Scientist: The target is a RelE/StbE family addiction module toxin from Coriobacteriales: MFEIKVEAQFKVDYKRTMRMHPQLKSEFKAAVAELVAHGSLPAEYGAHELSNPGGNYNGHIDFHLSDGLVDVVVLYLPHKTNPMIRLVRMGTHQELFQGPLG

The starting nanobody, numbered sequentially along its chain, is: EVQLVESGGGVVQPGGSLRLSCAASGFTVSTAFVYWYRQAAGIERELIASIIIPDFTEYVDSVKGRFTISRDNSENTMYLQMNSLRAEDTGLYYCAKGDLEIRSDNRLVFVPEYWGQGTLVTVSS

Backbone model:
């Protein structure tokens, strides 16, 4: 089983996102349960590794939560050797990728 | 309102079997994070079985191969089938519903949030 840790900014992102889009909470919990159990996600979450050498999120994995009206991205970073995952950011694409890295 | 009511406890001889039931109301068992715990006298409650995602069950090593957690969606009820019972299985058995919590040390965990009252299982000759 995997340990999940959250970064301080993720806590802020989570509170905002769940207040704005509470209907996504169930899907987020299901995704977290998959990460705890397997360290990875089923294909329907659309998980893929970000590749931006020298960038802030290089090597991070994003996945998606969607209710058909809004698409929420979750960024996480698996530990290289330990069964641990760090949740880094959460929000819409616009909220997370404003600025030169999009 | 979330409620959980355990039943099916009793006195049984070593090697015997019991099936515990946990009737749920206020939520749907088939989509919830559900657990069985037990508590022997003078010891903190011990997680013994869980269902966190569909078709994923976990057991503590001491009960693997002897206990089976299951759900009946038509009755909104969770079960614990206990076979090959031993004296050390004696205790108060609780079912629980979990939710996701961010702990003060920034761990994100599934923790029991709602508990039943418990049902007593006594294994003695």
């Amino acid at each position: 089983m995997f340990e999940i840790k959250v970064e301080a900014q993720f806590k802020v992102d989570y509170k905002r996102t769940m207040r704005m889009h509470p209907q996504l909470k169930s899907e987020f919990k299901a995704a977290v349960a998959e990460l705890v159990a397997h360290g990875s996600l089923p294909a329907e979450y659309g998980a893929h590794e970000l590749s931006n050498p020298g960038g802030n999120y290089n090597g991070h994995i994003d996945f998606h939560l969607s209710d058909g009206l809004v698409d929420v991205v979750v960024l996480y970073l698996p530990h290289k050797t330990n069964p641990m995952i760090r949740l880094v950011r959460m929000g819409t694409h616009q909220e997370l990728f404003q600025g030169p890295l999009g | 309102e979330v409620q959980l009511v355990e039943s099916g406890g009793g006195v049984v001889q070593p090697g015997g079997s019991l099936r515990l039931s946990c009737a749920a109301s206020g939520f749907t068992v088939s989509t919830a994070f559900v657990y069985w715990y037990r508590q022997a006298a003078g010891i903190e409650r011990e997680l013994i079985a869980s269902i966190i995602i569909p078709d994923f069950t976990e057991y503590v090593d001491s009960v693997k191969g002897r206990f089976t957690i299951s759900r009946d969606n038509s009755e909104n009820t969770m079960y614990l089938q206990m076979n090959s019972l031993r004296a050390e299985d004696t205790g108060l058995y609780y079912c629980a519903k979990g939710d996701l919590e961010i702990r003060s040390d920034n761990r994100l965990v599934f923790v029991p949030e709602y508990w039943g009252q418990g049902t007593l299982v006594t294994v003695s000759s």

All structures and binding effects here are computed estimates that experiments would have to confirm.

The first trial is Asn106→Pro in the binder's CDR3 loop. The asparagine shares a backbone hydrogen bond with target Val6 and also hydrogen-bonds to Lys11. Should we expect improvement?

Colleague: No, expect a large decline, with no reliable bound arrangement. Proline lacks a backbone NH and restricts the chain, so it probably disrupts the pairing with target Val6.

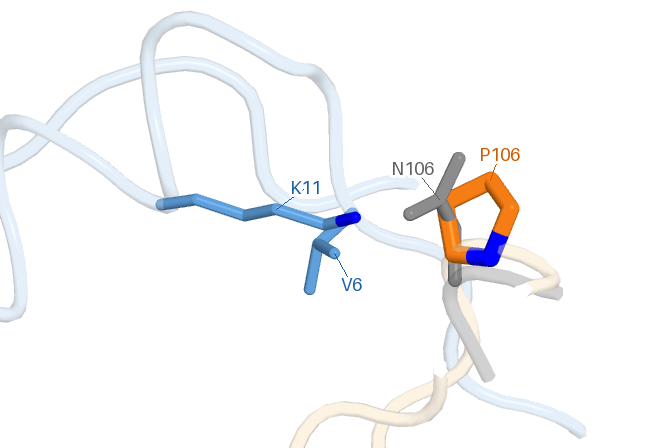
Asn106→Pro is shown with the old side chain gray, the new one orange, and target Val6 and Lys11 blue. Each close-up shows one of several predicted models, with close polar atoms joined by dashes; some don't hold up in repeat predictions, and the text doesn't count them.

Scientist: Next come Phe56→Tyr in CDR2, and Leu100→Asp and Leu108→Trp in CDR3. Phe56 touches target Ala37 and His38. Both leucines meet target Phe28 and Val32, with Leu100 also reaching Lys29, and Leu108 reaching Ile4 and Val6. Does the binder become less sticky?

Colleague: Yes, it is predicted to be far less sticky, and its placement is uncertain. Charge or extra bulk could spoil this hydrophobic patch, though the replacements aren't separated.

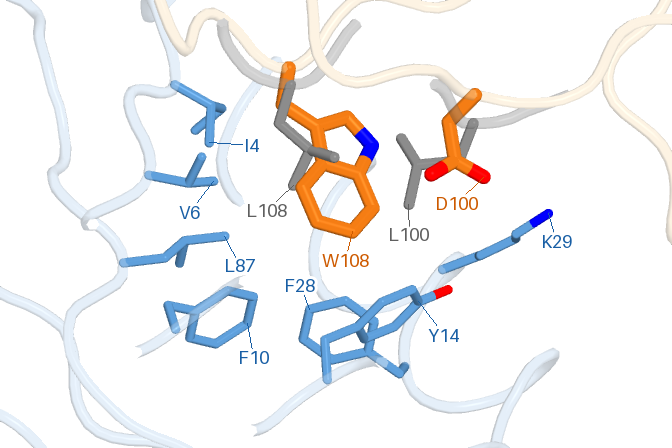
Leu108→Trp and Leu100→Asp appear with target Ile4, Val6, Phe28 and Lys29.

Scientist: Phe33 in CDR1 rests against target Lys29, and Phe110 in CDR3 against target Val32 and Ala33. Are Phe33→Tyr and Phe110→Arg likely to make the binder stickier?

Colleague: No, much weaker binding is predicted, without a convincing complex. Arginine may suit that nonpolar helix surface poorly, but the tyrosine could contribute.

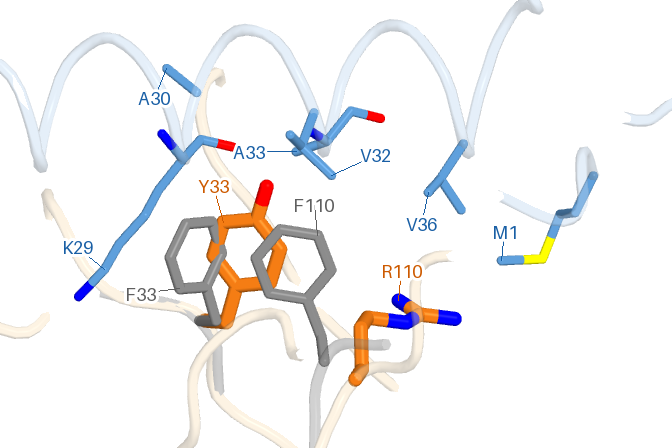
Phe110→Arg and Phe33→Tyr are overlaid on the parent pose, with target Lys29, Val32 and Ala33.

Scientist: Take Val29→Ile, Ile53→Asn and Glu58→Lys. Val29 in CDR1 has no steady contact. In CDR2, Ile53 touches target Ala33 and Glu34, and Glu58 touches target Met1. Is this version better than the parent sequence?

Colleague: No, they're predicted to be on par, so the parent sequence stays. Asn53 hydrogen-bonds to target Glu34, perhaps offsetting lost packing. Lys58 still meets target Met1, and Ile29 has no partner.

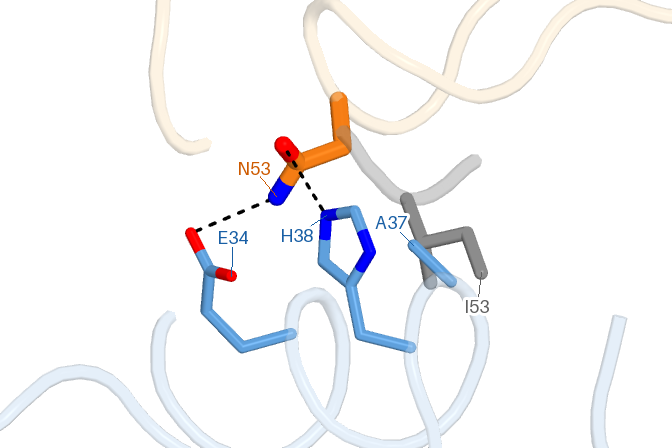
Ile53→Asn appears with target Glu34, Ala37 and His38, the old binder overlaid on the new pose.

Scientist: Val111 in CDR3 has no lasting contact with the target. If we introduce Val111→Pro, should we expect improvement?

Colleague: Yes, improvement is expected, and this becomes the parent sequence. Pro111 makes no steady contact either. Binder Phe33 gains packing with target Ala33, and Asn106 with target Val6, while Leu100 and Leu108 lose target Val32, and Phe110 loses target Ala33. Those shifts don't clearly explain the gain, but proline may hold the loop in a useful shape.

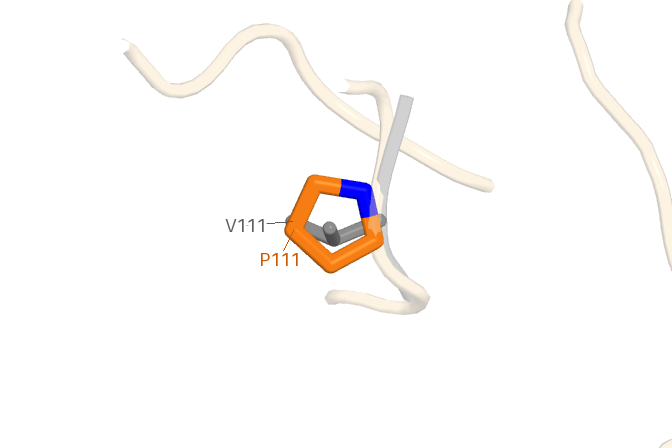
Val111→Pro is shown with no target residue near enough to draw.

Scientist: Now consider Asp55→Glu, Ile102→Leu and Leu108→His. Asp55 in CDR2 hydrogen-bonds to target His38, and Ile102 in CDR3 touches target Lys11. Leu108 pairs backbones with target Ile4 and lies against Ile4, Val6 and Phe28. Is this variant less sticky?

Colleague: Yes, far less sticky by prediction, with no dependable docking. Polar histidine in a hydrophobic site is a plausible cause, though it isn't tested alone.

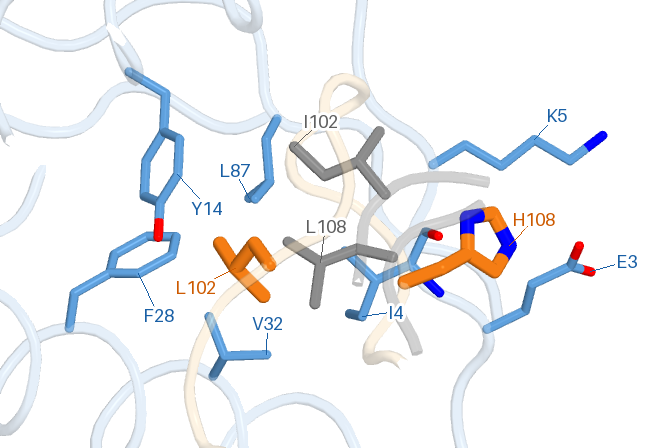
Leu108→His and Ile102→Leu are overlaid on the parent pose, with target Ile4, Tyr14 and Phe28.

Scientist: Are Val29→Phe, Ile53→Gly and Glu113→Asp likely to make it stickier? Ile53 now touches target Ala33, Glu34, Ala37 and His38, while binder Val29 and CDR3's Glu113 have no steady partners.

Colleague: Yes, it is predicted to be stickier, and all three carry forward. Gly53 only grazes target Ala33, and the other two still lack contacts. Binder Thr31 now meets target Ala30, and Pro54 meets target Glu34. The loops may settle differently, but no single replacement can take the credit.

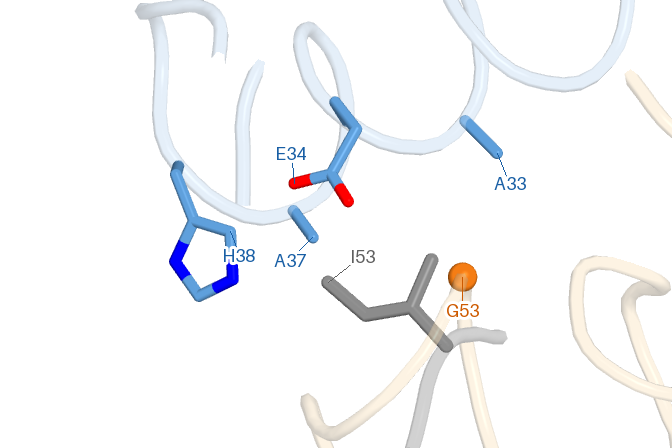
Ile53→Gly is shown with target Ala33, Glu34, Ala37 and His38.

Scientist: In CDR1, Thr31 touches target Ala30, and Phe33 now touches target Ala33 and Val36. Is the version with Thr31→Trp and Phe33→Asp better than the parent sequence?

Colleague: No, it's modelled as a much poorer binder, with no trustworthy placement. Aspartate may lose the ring's nonpolar packing, or tryptophan may crowd the helix.

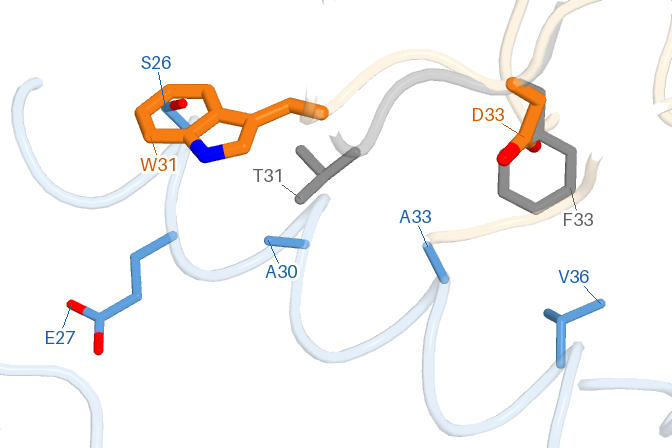
Phe33→Asp and Thr31→Trp are overlaid on the parent pose, with target Ala30, Ala33 and Val36.

Scientist: Pro54 in CDR2 leans on target Glu34. Should we expect Pro54→Leu to improve the binder?

Colleague: No, expect no meaningful change, so proline stays. Leucine keeps that packing and adds a backbone hydrogen bond to target Glu34, perhaps balanced by lost rigidity.

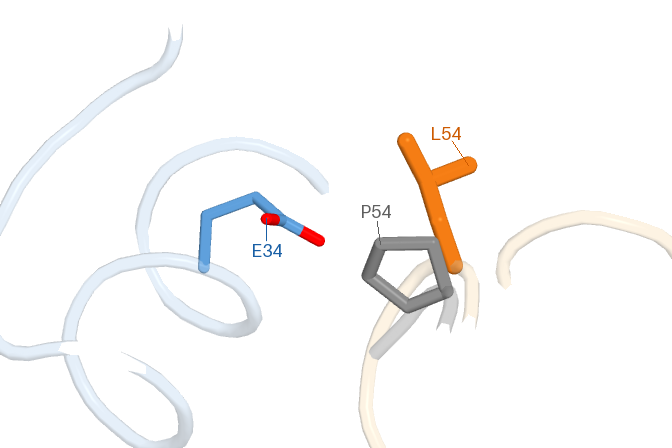
Pro54→Leu is shown beside target Glu34.

Scientist: The next trial combines Ile52→Trp, Glu58→Tyr and Asn106→Met. Ile52 in CDR2 touches target Met1 and Val36, Glu58 touches target Met1, and Asn106 bonds to target Val6 and Lys11. Does the binder become less sticky?

Colleague: Yes, it is predicted to be less sticky. Trp52 keeps only target Met1, while Tyr58 and binder Thr31 lose their contacts. Met106 retains the backbone bond and lies against target Val6, Ala8 and Lys11, without the Lys11 hydrogen bond. Reduced packing in CDR1 and CDR2 may be the cost.

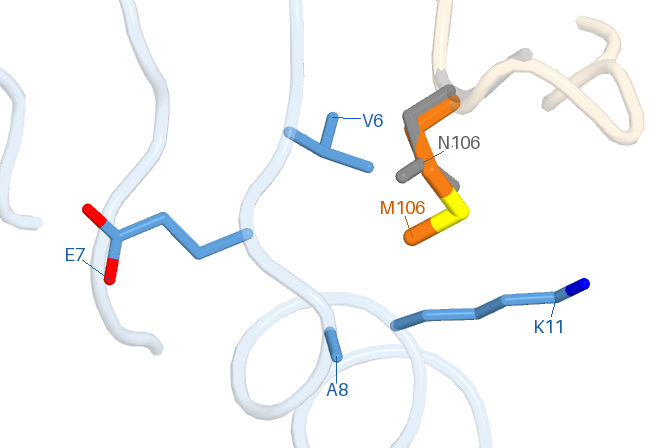
Asn106→Met appears with target Val6, Ala8 and Lys11.

Scientist: Gly53 just brushes target Ala33, and Phe110 now sits against target Lys29 and Val32. Are Gly53→Val and Phe110→Leu likely to make the binder stickier?

Colleague: Yes, tighter binding is predicted, and both enter the parent sequence. Both new side chains meet target Ala33, and Val53 also reaches Glu34. Binder Phe33, Phe56 and Leu100 gain target Lys29, His38 and Val32 respectively, while binder Thr31, Phe33 and Pro54 lose target Ala30, Val36 and Glu34. Together, these medium-sized aliphatic residues may fit the helix better.

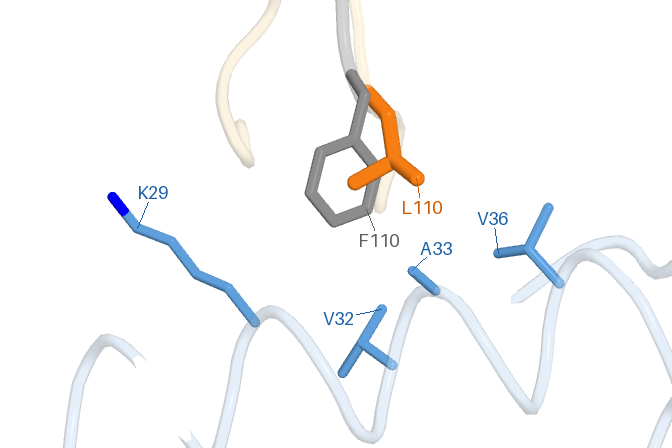
Phe110→Leu is shown with target Lys29, Val32, Ala33 and Val36.

Scientist: Leu100 covers target Phe28, Lys29 and Val32, and Asn106 still engages target Val6 and Lys11. Do Leu100→Asp and Asn106→Trp give a better binder than the parent sequence?

Colleague: No, a far poorer one is predicted, with no clear binding geometry. Both trials containing Asp100 fare badly, suggesting that this patch disfavors a buried charge, although neither isolates it.

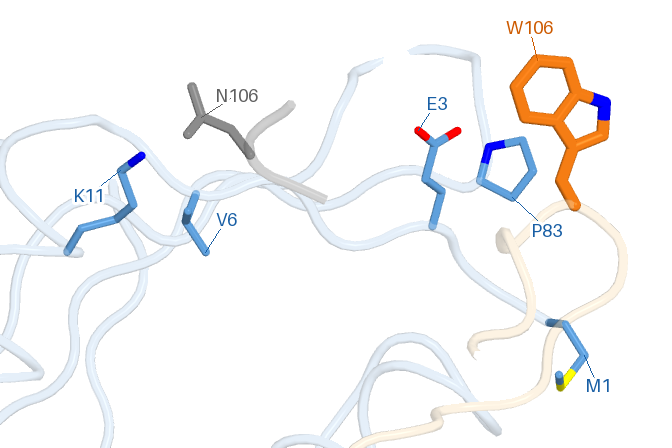
Asn106→Trp is overlaid on the parent pose, with target residues including Val6 and Lys11.

Scientist: Suppose we introduce Phe56→Lys and Asn106→Val. Phe56 touches target Met1, Ala37 and His38, and Asn106 holds target Val6 and Lys11. Should we expect improvement?

Colleague: No, expect a steep decline, and the new contacts are uncertain. Lysine may sacrifice the ring's broad packing, while branched valine could disturb the CDR3 backbone.

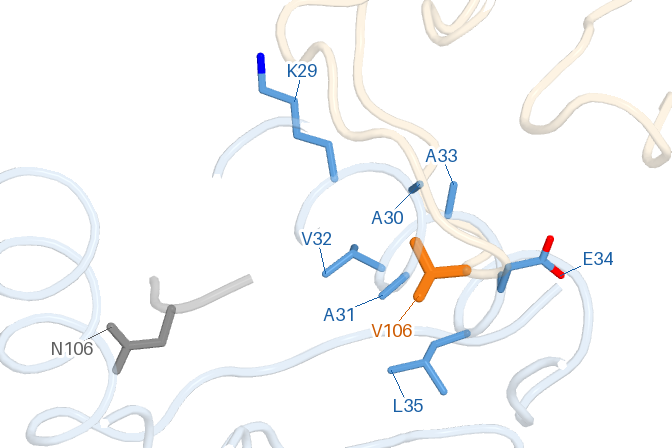
Asn106→Val is overlaid on the parent pose, with target Lys29 through Leu35.

Scientist: What about Phe56→Thr, Asp99→Ser and Leu110→Phe? Phe56 has those same partners, Asp99 in CDR3 forms a salt bridge with target Lys29, and Leu110 touches target Ala33. Is the binder less sticky?

Colleague: Yes, computed binding is far weaker. Thr56 touches target Ala37 and hydrogen-bonds to His38 but loses Met1, Ser99 has no steady partner, and Phe110 returns to target Lys29 and Val32. Binder Leu108 gains target Phe28, while Phe33 loses target Lys29 and Leu100 loses target Val32. The missing salt bridge and reduced packing may both matter.

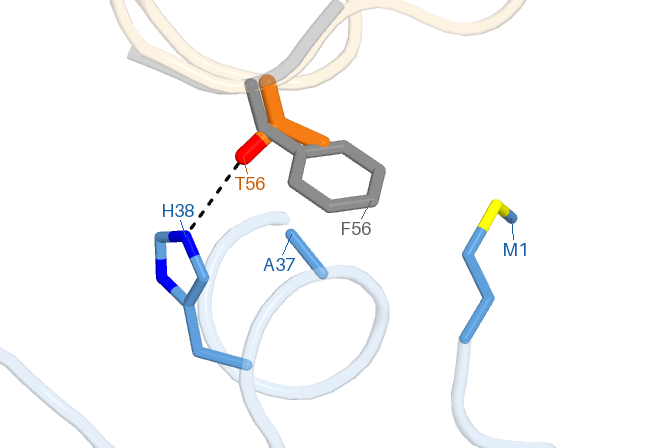
Phe56→Thr appears with target Met1, Ala37 and His38.

Scientist: Val53 touches target Ala33 and Glu34. In CDR3, Arg107 skims target Glu3 and Ile4, and Leu108 contacts target Ile4, Val6 and Val32. Are Val53→Asn, Arg107→Tyr and Leu108→Trp likely to increase stickiness?

Colleague: No, expect much less sticky binding, with no well-defined complex. Trp108 again accompanies a large loss, so it may be too bulky between the target's strand and helix, though the other replacements could share the blame.

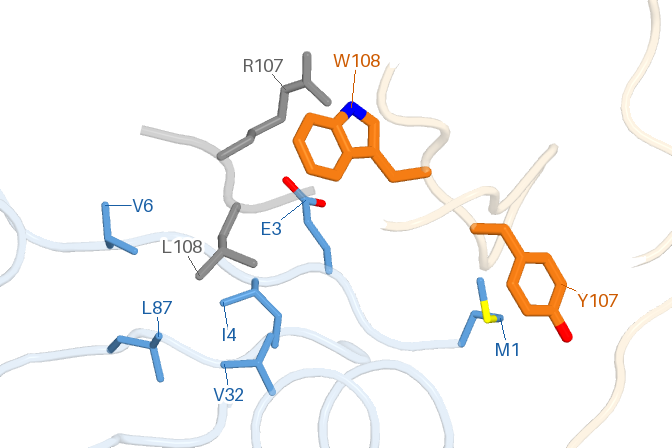
Leu108→Trp and Arg107→Tyr are overlaid on the parent pose, with target Glu3, Ile4, Val6 and Val32.

Scientist: Consider Asp55→Arg, Asn106→Asp and Arg107→Phe. Asp55 bonds to target His38 near the like-charged Glu34, Asn106 bonds to target Val6 and Lys11, and Arg107 grazes target Glu3 and Ile4. Is this better than the parent sequence?

Colleague: No, it's predicted to be far poorer. Arg55 and Asp106 look complementary to target Glu34 and Lys11, yet no reliable complex emerges, so contacts can't explain the loss.

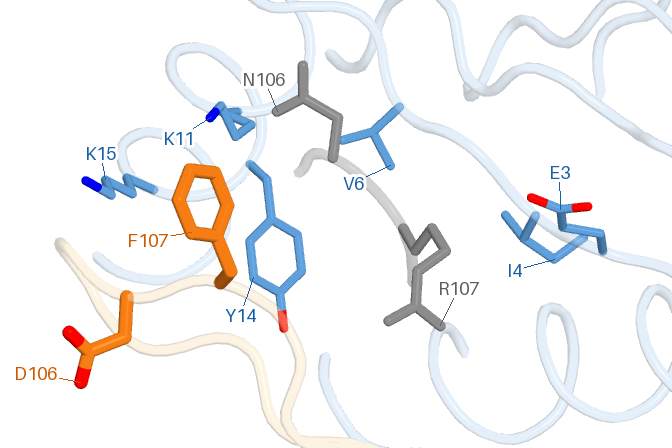
Arg107→Phe and Asn106→Asp are overlaid on the parent pose, with target Glu3, Ile4, Val6 and Lys11.

Scientist: If we introduce Arg107→Ser alone, at that light contact with target Glu3 and Ile4, should we expect improvement?

Colleague: No, expect about the same binding, and arginine stays. Serine rests against target Lys5, suggesting that the long, positive side chain is dispensable.

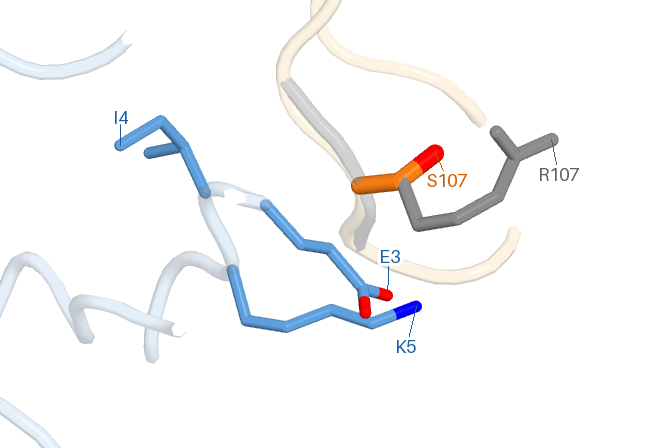
Arg107→Ser is shown with target Glu3, Ile4 and Lys5.

Scientist: Binder Phe29 has no steady contact, Val53 touches target Ala33 and Glu34, and Glu58 touches target Met1. With Phe29→Ile, Val53→Asn and Glu58→Lys, does the binder become less sticky?

Colleague: Yes, weaker binding is predicted. Asn53 hydrogen-bonds to the backbone of target Ala33, Lys58 keeps target Met1, and Ile29 has no partner. Binder Phe33 and Leu110 lose target Ala33, and Phe56 loses target His38. The same three residues are neutral in the starting design, but here they may displace ones that support a better fit.

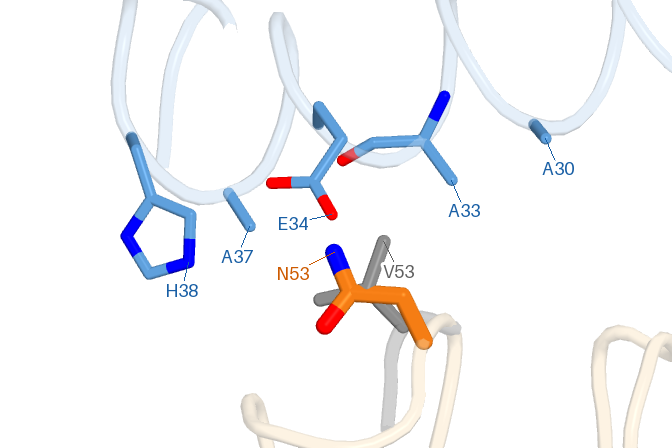
Val53→Asn appears with target Ala33, Glu34, Ala37 and His38.

Scientist: Asn106 pairs backbones with target Val6, packs against it and hydrogen-bonds to Lys11. Is Asn106→Tyr likely to make the binder stickier?

Colleague: No, predicted binding is about unchanged, so asparagine stays. Tyrosine keeps the backbone bond and lies against target Val6, Ala8 and Lys11, which may compensate for the lost Lys11 hydrogen bond.

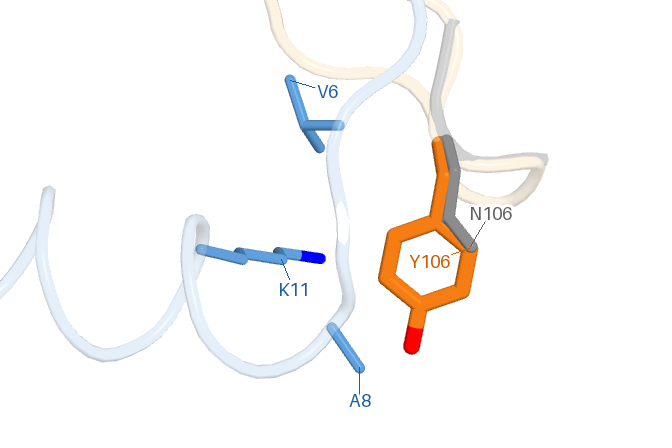
Asn106→Tyr is shown with target Val6, Ala8 and Lys11.

Scientist: Which design is best overall?

Colleague: It carries Val29→Phe, Ile53→Val, Phe110→Leu, Val111→Pro and Glu113→Asp. Its interface is confidently modelled, and it is predicted to bind far better than the starting design: EVQLVESGGGVVQPGGSLRLSCAASGFTFSTAFVYWYRQAAGIERELIASIIVPDFTEYVDSVKGRFTISRDNSENTMYLQMNSLRAEDTGLYYCAKGDLEIRSDNRLVLPPDYWGQGTLVTVSS

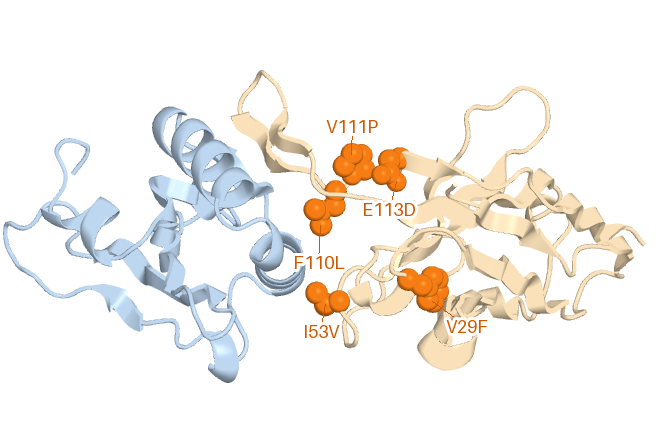
The final complex shows the target pale blue and the binder pale orange, with side chains that differ from the start as orange spheres.

Scientist: What does this target want from a binder?

Colleague: The predictions favor backbone pairing along the target's strand and nonpolar packing on its helix. Binder positions 106 and 108 pair with target Val6 and Ile4, with asparagine or tyrosine suiting 106 and leucine suiting 108. Leu100 covers target Phe28 and Val32, Ile102 meets target Lys11 and Tyr14, and Asp99 supplies a negative charge for target Lys29.

Around target Ala33 to His38, they favor aromatic binder residues at 33 and 56 and moderate aliphatic ones at 52, 53 and 110. Proline at 111 helps without a steady contact, while 54 tolerates leucine and 107 serine.

They argue against proline at binder position 106. Less certainly, because these come from combined replacements, they disfavor charge at 33, 56, 100 or 110, tryptophan or histidine at 108, and giving up the Asp99 salt bridge.